# Nanobody Mutations Against a DUF503 Protein

The target is a DUF503 domain-containing protein from Chloroflexota.

Target sequence: MYVSGVTIRFSIKWSKSLKDKRSFTNSFKKKLQSKFNISISEIDDIDSIKFAHFGIVTTASSYKIISNRINKIYEYLNKSYLEAEMIKLEKFDLS

Starting nanobody, numbered sequentially along the chain: QVQLVESGGGLVQAGGSLRLSCAASGSNISLSVVGWYRQAPGKQRELVAAIIFFRATAYADSVKGRFTISRDNAKNTVYLQMNSLKPGDTAVYYCNLVEFKYGSPSNYWGQGTQVTVSS

The predicted pose of the binder on its target:
């Protein structure tokens, strides 16, 4: 069994309130979960109006499956315009 | 400072049950990835169960249906319920926590707890 993930940090320049930020974070989580078999949570910047920092985690029974899924997630995040500027993107593994 | 303390290991007959505990301090387990690893003598350490953020769980095929990972947020503790134990489950069991403090992942390990399953 393998567990791997991606962290991503956004700058949400248009956000003027925590309500604005929650609109972005909820939309991003829903969009990503609809495309990939992942768990996602805000891991930092929780009280920030202007920043959101996510951990994205997935599991698989084989290294080939998890490596391919992580690469596809990474490519999607790099290529897709989201409603905020991506300022940090980092892969990680459990262990 | 993150610290993990495993407990609940011991000697049990095949078919028996044990519940392992991993008490965490210095980190919020609901914002973390917590895994149970095991290592038998002369073998590589293997991940057997994980709990991810608030709810998601994953299991190795060798323990699926027999082991259950859970947590108690009030006690900041992760549990591994091990049922229908087999001699092949004999190992040192380690708790591992991935913390995302300052947005970067860091791994922390407990000291381990011995599980011995006799036939």
């Amino acid at each position: 069994m393998y567990v791997s993930g991606v962290t991503i940090r956004f700058s949400i320049k248009w956000s003027k309130s925590l309500k604005d930020k929650r609109s972005f974070t909820n939309s991003f989580k829903k969009k990503l979960q609809s495309k990939f078999n992942i768990s996602i949570s805000e891991i930092d910047d929780i009280d920030s109006i202007k920043f959101a920092h996510f951990g994205i985690v997935t599991t698989a029974s084989s290294y080939k499956i998890i490596s391919n899924r992580i690469n596809k997630i990474y490519e999607y995040l790099n290529k897709s315009y989201l409603e905020a500027e991506m300022i940090k993107l980092e892969k990680f593994d459990l262990s | 400072q993150v610290q993990l303390v495993e407990s609940g290991g011991g000697l049990v007959q095949a078919g028996g049950s044990l519940r392992l505990s991993c008490a965490a301090s210095g980190s919020n387990i609901s914002l973390s990835v917590v895994g149970w690893y095991r290592q038998a003598p002369g073998k590589q350490r293997e991940l057997v169960a994980a709990i991810i953020f608030f709810r998601a769980t994953a299991y190795a095929d060798s323990v699926k249906g027999r082991f259950t990972i859970s947590r108690d947020n009030a006690k900041n503790t992760v549990y591994l319920q091990m049922n229908s134990l087999k001699p092949g489950d004999t190992a040192v069991y380690y708790c591992n926590l991935v913390e995302f403090k300052y947005g970067s992942p860091s791994n922390y390990w407990g000291q381990g707890t011995q599980v011995t399953v006799s036939s």

All structures and binding effects here are computed from modelled interfaces, not measured.

## 1. Asn107Gln

The nanobody's Asn107, in CDR3, grazes target Asp93, Leu94 and Ser95. What does a longer amide do?

Prediction: The variant ranks higher and becomes the best design so far. Gln107 only brushes Leu94, while nanobody Leu47 leaves Leu94 and Gly103 loses a backbone hydrogen bond to target Asp44. These contacts do not explain the gain.

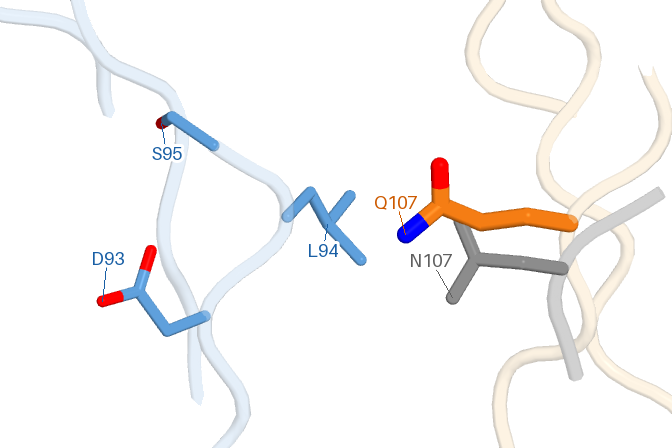
Asn107Gln beside target Asp93, Leu94 and Ser95, with the old side chain gray, the new one orange and target residues blue. Dashes in these pictures mark polar contacts in a single prediction; the discussion ignores those that don't recur across predictions.

## 2. Gly103Asn

Gly103 in CDR3 lightly touches target Thr7, Ile43, Asp44, His53 and Glu90. How does a polar side chain fare here?

Prediction: Predicted affinity decreases sharply, and glycine stays. Asn103 merely grazes target Lys88. Glycine's small size or flexibility probably lets the loop approach the other residues.

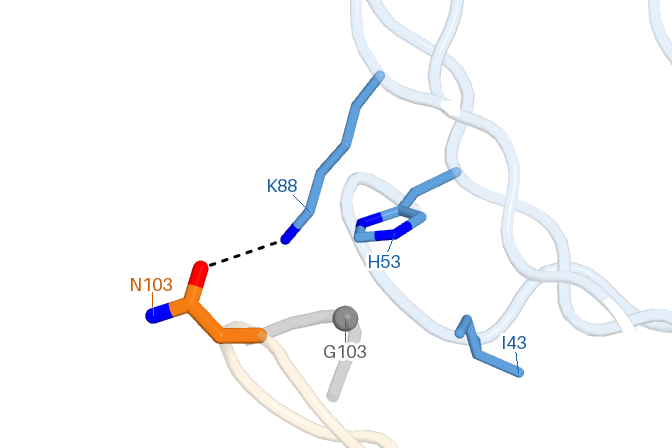
Gly103Asn with target Ile43, His53 and Lys88.

## 3. Tyr102Phe

Tyr102 in CDR3 skims target Asp44, His53 and Lys88. Does its hydroxyl matter?

Prediction: The ranking is essentially unchanged, and tyrosine is kept. Phe102 still brushes Asp44 and His53, so the hydroxyl seems to contribute little.

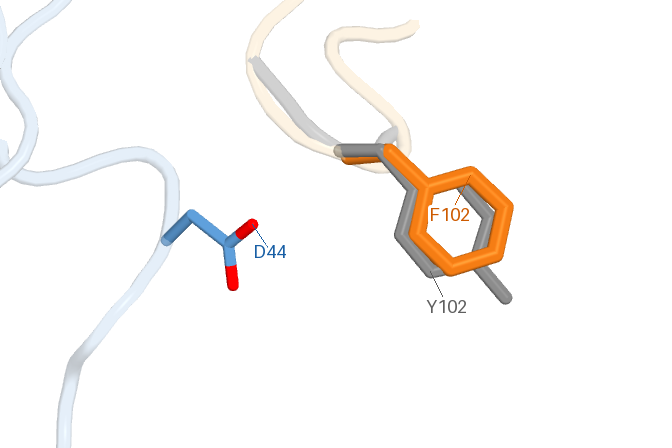
Tyr102Phe near target Asp44.

## 4. Phe53Leu

Phe53 in CDR2 rests on the target's strands at Ser39, Ile40, Ser41, Ile43, Gly55 and Val57. What happens with leucine?

Prediction: The variant is far less likely to bind, by the model, and is dropped. No reliable pose emerges. Gly55 has no side chain, which probably leaves room that a broad ring covers better than leucine.

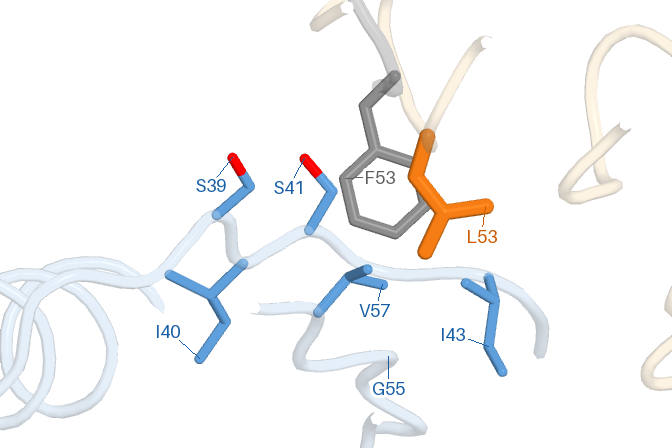
Phe53Leu with target Ser39, Ile43, Gly55 and Val57.

## 5. Gly103Phe

Nanobody Gly103 lies lightly against the target around Ile43, Asp44 and His53. How does a ring fare here?

Prediction: The mutation is predicted to weaken binding and is discarded. Phe103 packs against target Lys88, and nanobody Ser104 gains a hydrogen bond to target Glu90. As with asparagine, the side chain seems to displace the loop.

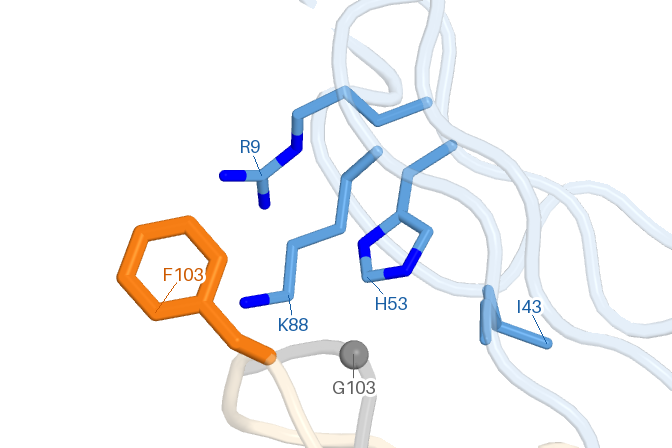
Gly103Phe with target Arg9, Ile43, His53 and Lys88.

## 6. Phe53Ile/Phe54Tyr/Tyr59Phe/Tyr102His

In the nanobody, Phe53 covers the patch around target Gly55, while Phe54 grazes target Ser41, Tyr59 grazes Met1, and Tyr102 skims Asp44, His53 and Lys88. What follows from changing all four?

Prediction: The variant ranks far lower and is set aside. The model cannot place it with confidence. Losing the ring at 53 is the likeliest cause, given the leucine result, but is not isolated here.

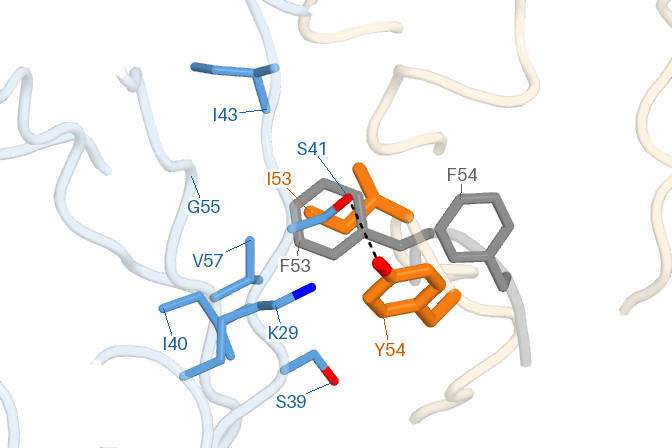
Phe53Ile/Phe54Tyr with target Ser39, Ser41, Gly55 and Val57.

## 7. Asn28Thr/Ser106Thr

Neither Asn28 in CDR1 nor Ser106 in CDR3 touches the target consistently. What do two threonines do?

Prediction: Predicted affinity increases, making this the best design so far. Neither threonine makes a steady contact, so any effect is presumably indirect, perhaps through loop shape.

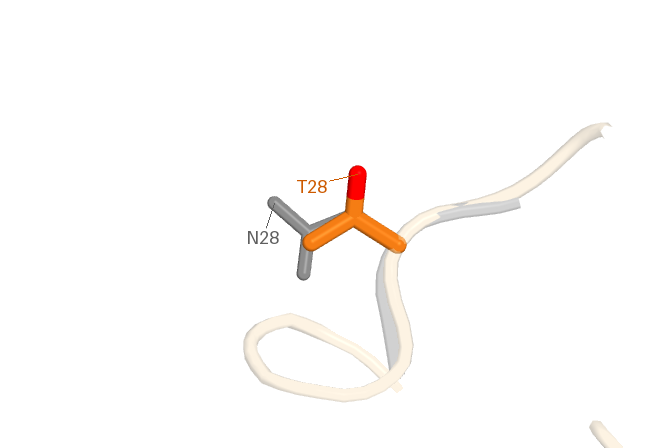
Asn28Thr, with no target residue close enough to draw.

## 8. Ile52Leu/Phe54Ala/Ala58Val/Gln107His

In CDR2, Ile52 packs against target Ser39 and Val57, Phe54 grazes Ser41, and Ala58 rests on Met1 and Thr59. CDR3's Gln107 now leans on target Leu94. How does this combination rank?

Prediction: It is predicted to destabilize the complex greatly and is not kept. Leu52 loses Ser39, Ala54 has no steady contact, and Val58 loses Met1. A new hydrogen bond from His107 to the target's Asp93 backbone does not compensate. A poorer CDR2 fit is plausible, but no single mutation can be blamed.

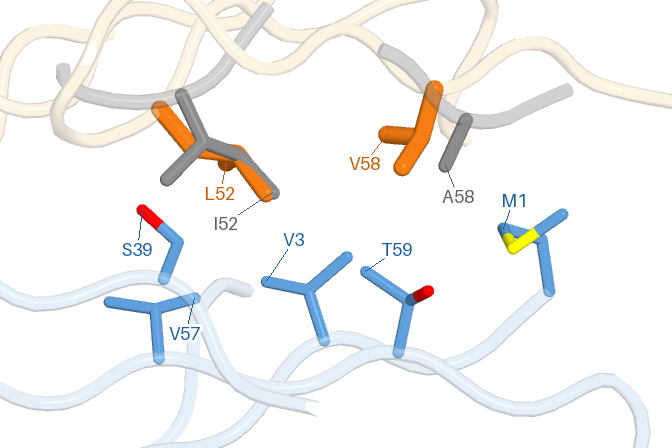
Ile52Leu/Ala58Val with target Met1, Val3, Ser39, Val57 and Thr59.

## 9. Ile52Thr/Phe53Ser/Tyr59Glu/Gly103Leu

Nanobody Ile52 and Phe53 share target Ser39 and Val57, Tyr59 brushes Met1, and Gly103 skims the area around Asp44. What comes of a more polar CDR2 with leucine in CDR3?

Prediction: Predicted affinity decreases steeply, and the variant is dropped. It has no dependable pose, probably because it loses both the ring at 53 and the glycine at 103.

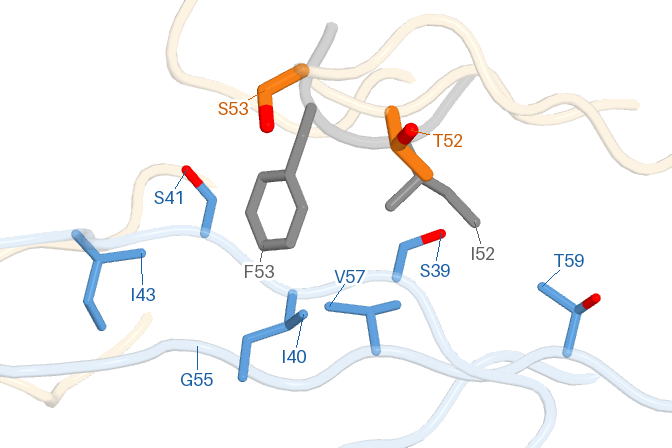
Ile52Thr/Phe53Ser laid onto the earlier design's pose, with target Ser39, Gly55, Val57 and Thr59.

## 10. Ile29Val/Ser104Arg

Ile29 in CDR1 has no steady target contact, and Ser104 in CDR3 grazes target Lys88 and Glu90. What do a smaller residue and an added charge do?

Prediction: The variant ranks about level, so the best design so far stands. Val29 still lacks steady contact. Arg104 sits near the like-charged Lys88, a repulsion that solvent or nearby Glu90 may soften.

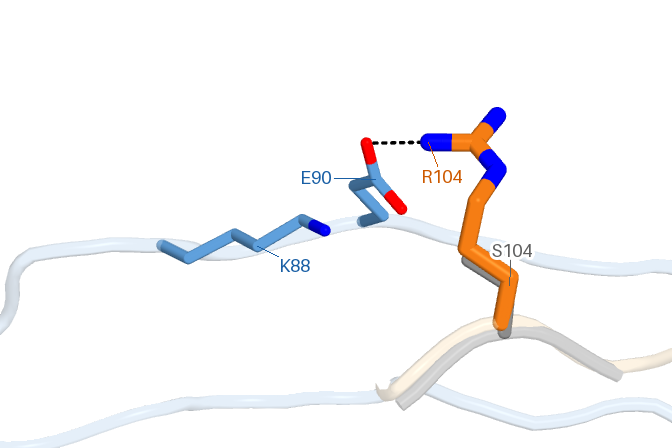
Ser104Arg with target Lys88 and Glu90.

## 11. Phe53Trp/Val98Met

Nanobody Phe53 covers the patch around target Gly55, and Val98 in CDR3 packs against target Leu94. What if both grow?

Prediction: The pair is predicted to weaken binding and is not adopted. Trp53 keeps most of the patch but loses Ile40, and Met98 reaches target Phe92 as well as Leu94. Nanobody Val33 shifts from target Val57 to Leu94. The added bulk may alter the seating, though the two mutations cannot be separated.

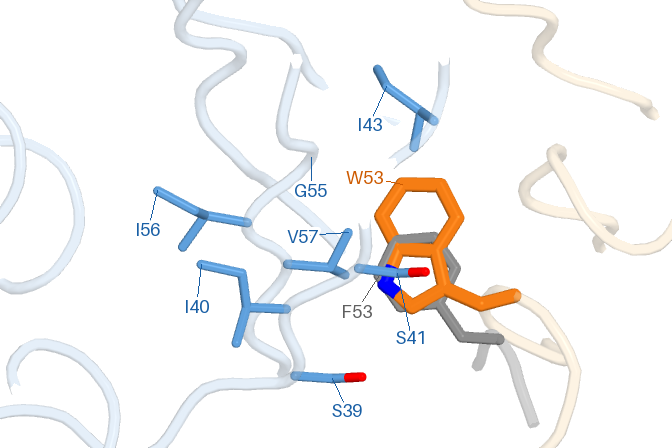
Phe53Trp with target Ser39, Ile40, Gly55 and Val57.

## 12. Ile52Leu/Arg55Asp

In CDR2, Ile52 touches target Ser39 and Val57, while Arg55 has no steady partner. What do a shifted branch and a reversed charge do?

Prediction: They are predicted to stabilize the complex, giving a new best design so far. Leu52 packs against Ser39 and Thr59, and Asp55 makes no steady contact. Nanobody Phe53 gains a backbone hydrogen bond to Ser39, and Phe54 settles onto target Ser41. CDR2 seems better seated, through either mutation or both.

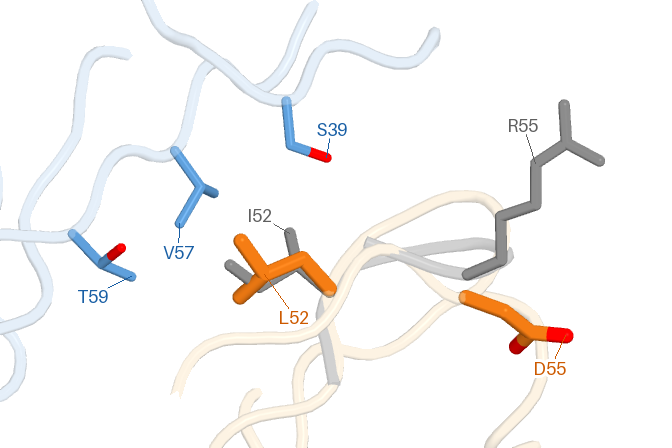
Ile52Leu/Arg55Asp with target Ser39, Val57 and Thr59.

## 13. Ser32Ala/Phe53Trp/Ala56Ser/Val98Asn

Ser32 in CDR1 and Ala56 in CDR2 lack steady contacts. Nanobody Phe53 covers the patch around target Gly55, and Val98 meets target Leu94. How do these four mutations fare?

Prediction: The variant is more likely to bind, by the model, and becomes the best design so far. Trp53 covers the whole patch plus target Ile56, while Ala32 and Ser56 make no steady contact. Nanobody Asn98, Val33 and Pro105 pack against Leu94, and Gln107 hydrogen-bonds to its backbone. This tighter enclosure may outweigh the loss of some CDR2 packing and of backbone hydrogen bonds at 53 and 103. Given variant 11, tryptophan's value may depend on the accompanying residues.

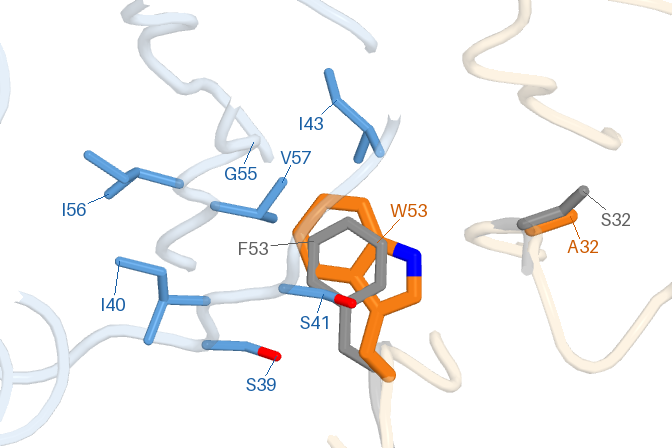
Ser32Ala/Phe53Trp with target Ser39, Gly55, Ile56 and Val57.

## 14. Tyr59Arg

Tyr59 in CDR2 just brushes target Met1. What does a positive charge change?

Prediction: Predicted affinity holds about steady, and tyrosine remains. Arg59 makes the same glancing contact, suggesting a tolerant edge position.

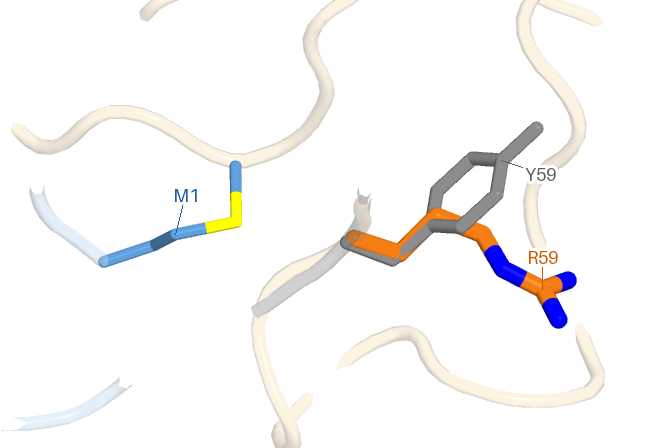
Tyr59Arg near target Met1.

## 15. Asn98Asp

Nanobody Asn98 lies against target Leu94. How does an acid of nearly the same shape compare?

Prediction: The variant ranks far lower, so asparagine stays. No confident placement is found. Burying a charge against leucine is probably costly, and the target's Asp93 may add repulsion.

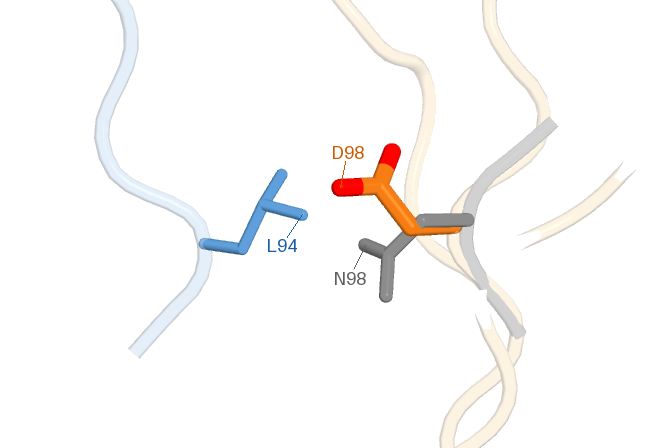
Asn98Asp laid onto the earlier design's pose, beside target Leu94.

## 16. Tyr59Val/Asn98Phe/Tyr102His/Pro105Phe

Nanobody Tyr59 and Tyr102 graze target Met1 and Asp44, respectively. Asn98 and Pro105 pack against target Leu94, and Pro105 also meets Phe92. What happens when all four change?

Prediction: The set is predicted to weaken binding markedly and is discarded. Val59 still brushes Met1, Phe98 keeps Leu94, and His102 gains a backbone hydrogen bond to Asp44. However, Phe105 holds only Phe92, and nanobody Gln107 loses its bond to Leu94. Added bulk or the missing proline may distort CDR3.

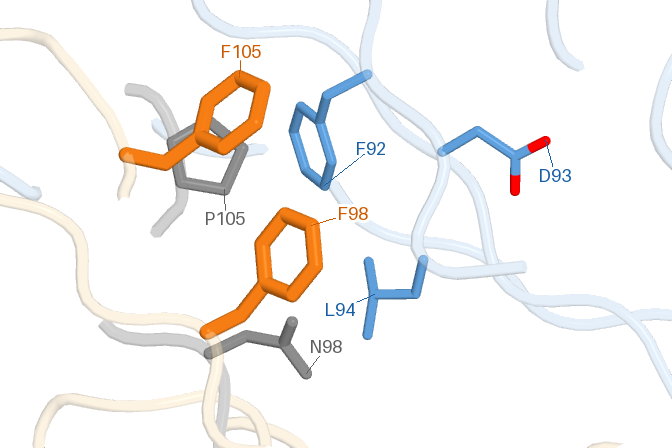
Asn98Phe/Pro105Phe with target Phe92, Asp93 and Leu94.

## 17. Val33Ile/Trp53Phe/Asn98Val/Gln107His

Val33 in CDR1 and Asn98 and Gln107 in CDR3 surround target Leu94, while nanobody Trp53 spans the patch around target Gly55. What do two reversions and two further mutations do?

Prediction: Predicted affinity decreases greatly, and the variant is not kept. Ile33 adds target Val57 and Val98 keeps Leu94, but Phe53 gives up Ile56 while regaining its bond to Ser39. His107 bonds to the backbone of Asp93 instead of Leu94, and nanobody Pro105 leaves Leu94. The altered grip on Leu94 may be responsible, though no mutation is isolated.

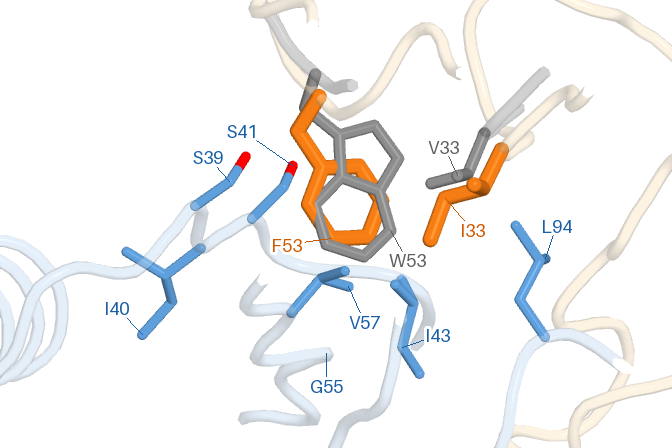
Val33Ile/Trp53Phe with target Ser39, Gly55, Val57 and Leu94.

## The final design

Variant 13 is the best overall and ranks far above the start, with a confidently modelled interface. It carries Asn28Thr/Ser32Ala/Ile52Leu/Phe53Trp/Arg55Asp/Ala56Ser/Val98Asn/Ser106Thr/Asn107Gln.

Final sequence: QVQLVESGGGLVQAGGSLRLSCAASGSTISLAVVGWYRQAPGKQRELVAAILWFDSTAYADSVKGRFTISRDNAKNTVYLQMNSLKPGDTAVYYCNLNEFKYGSPTQYWGQGTQVTVSS

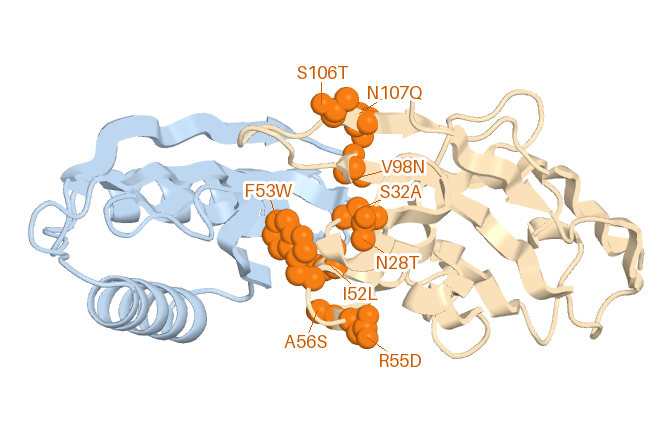
The final complex, with the target pale blue, the nanobody pale orange and side chains that differ from the start as orange spheres.

## What this target wants

The predictions favor an aromatic ring at nanobody position 53, covering the strands around target Gly55. Tryptophan serves in the final design, with Leu52 beside it on target Ser39 and Val57. Nanobody Leu47 and Ala58 add nonpolar packing around target Met1, and Phe100 bridges target Ile43 and Phe92.

They also favor enclosing target Leu94 with compact, uncharged side chains: nanobody Val33, Asn98 and Pro105. Nanobody Tyr37 and Gln107 supply hydrogen bonds to its backbone.

The predictions disfavor losing the ring at nanobody position 53, replacing Gly103 and placing an acid at 98. Bulky residues at 98 or 105 and histidine at 107 are suspect, though tried only in combinations. Positions 59, 102 and 104 appear more tolerant.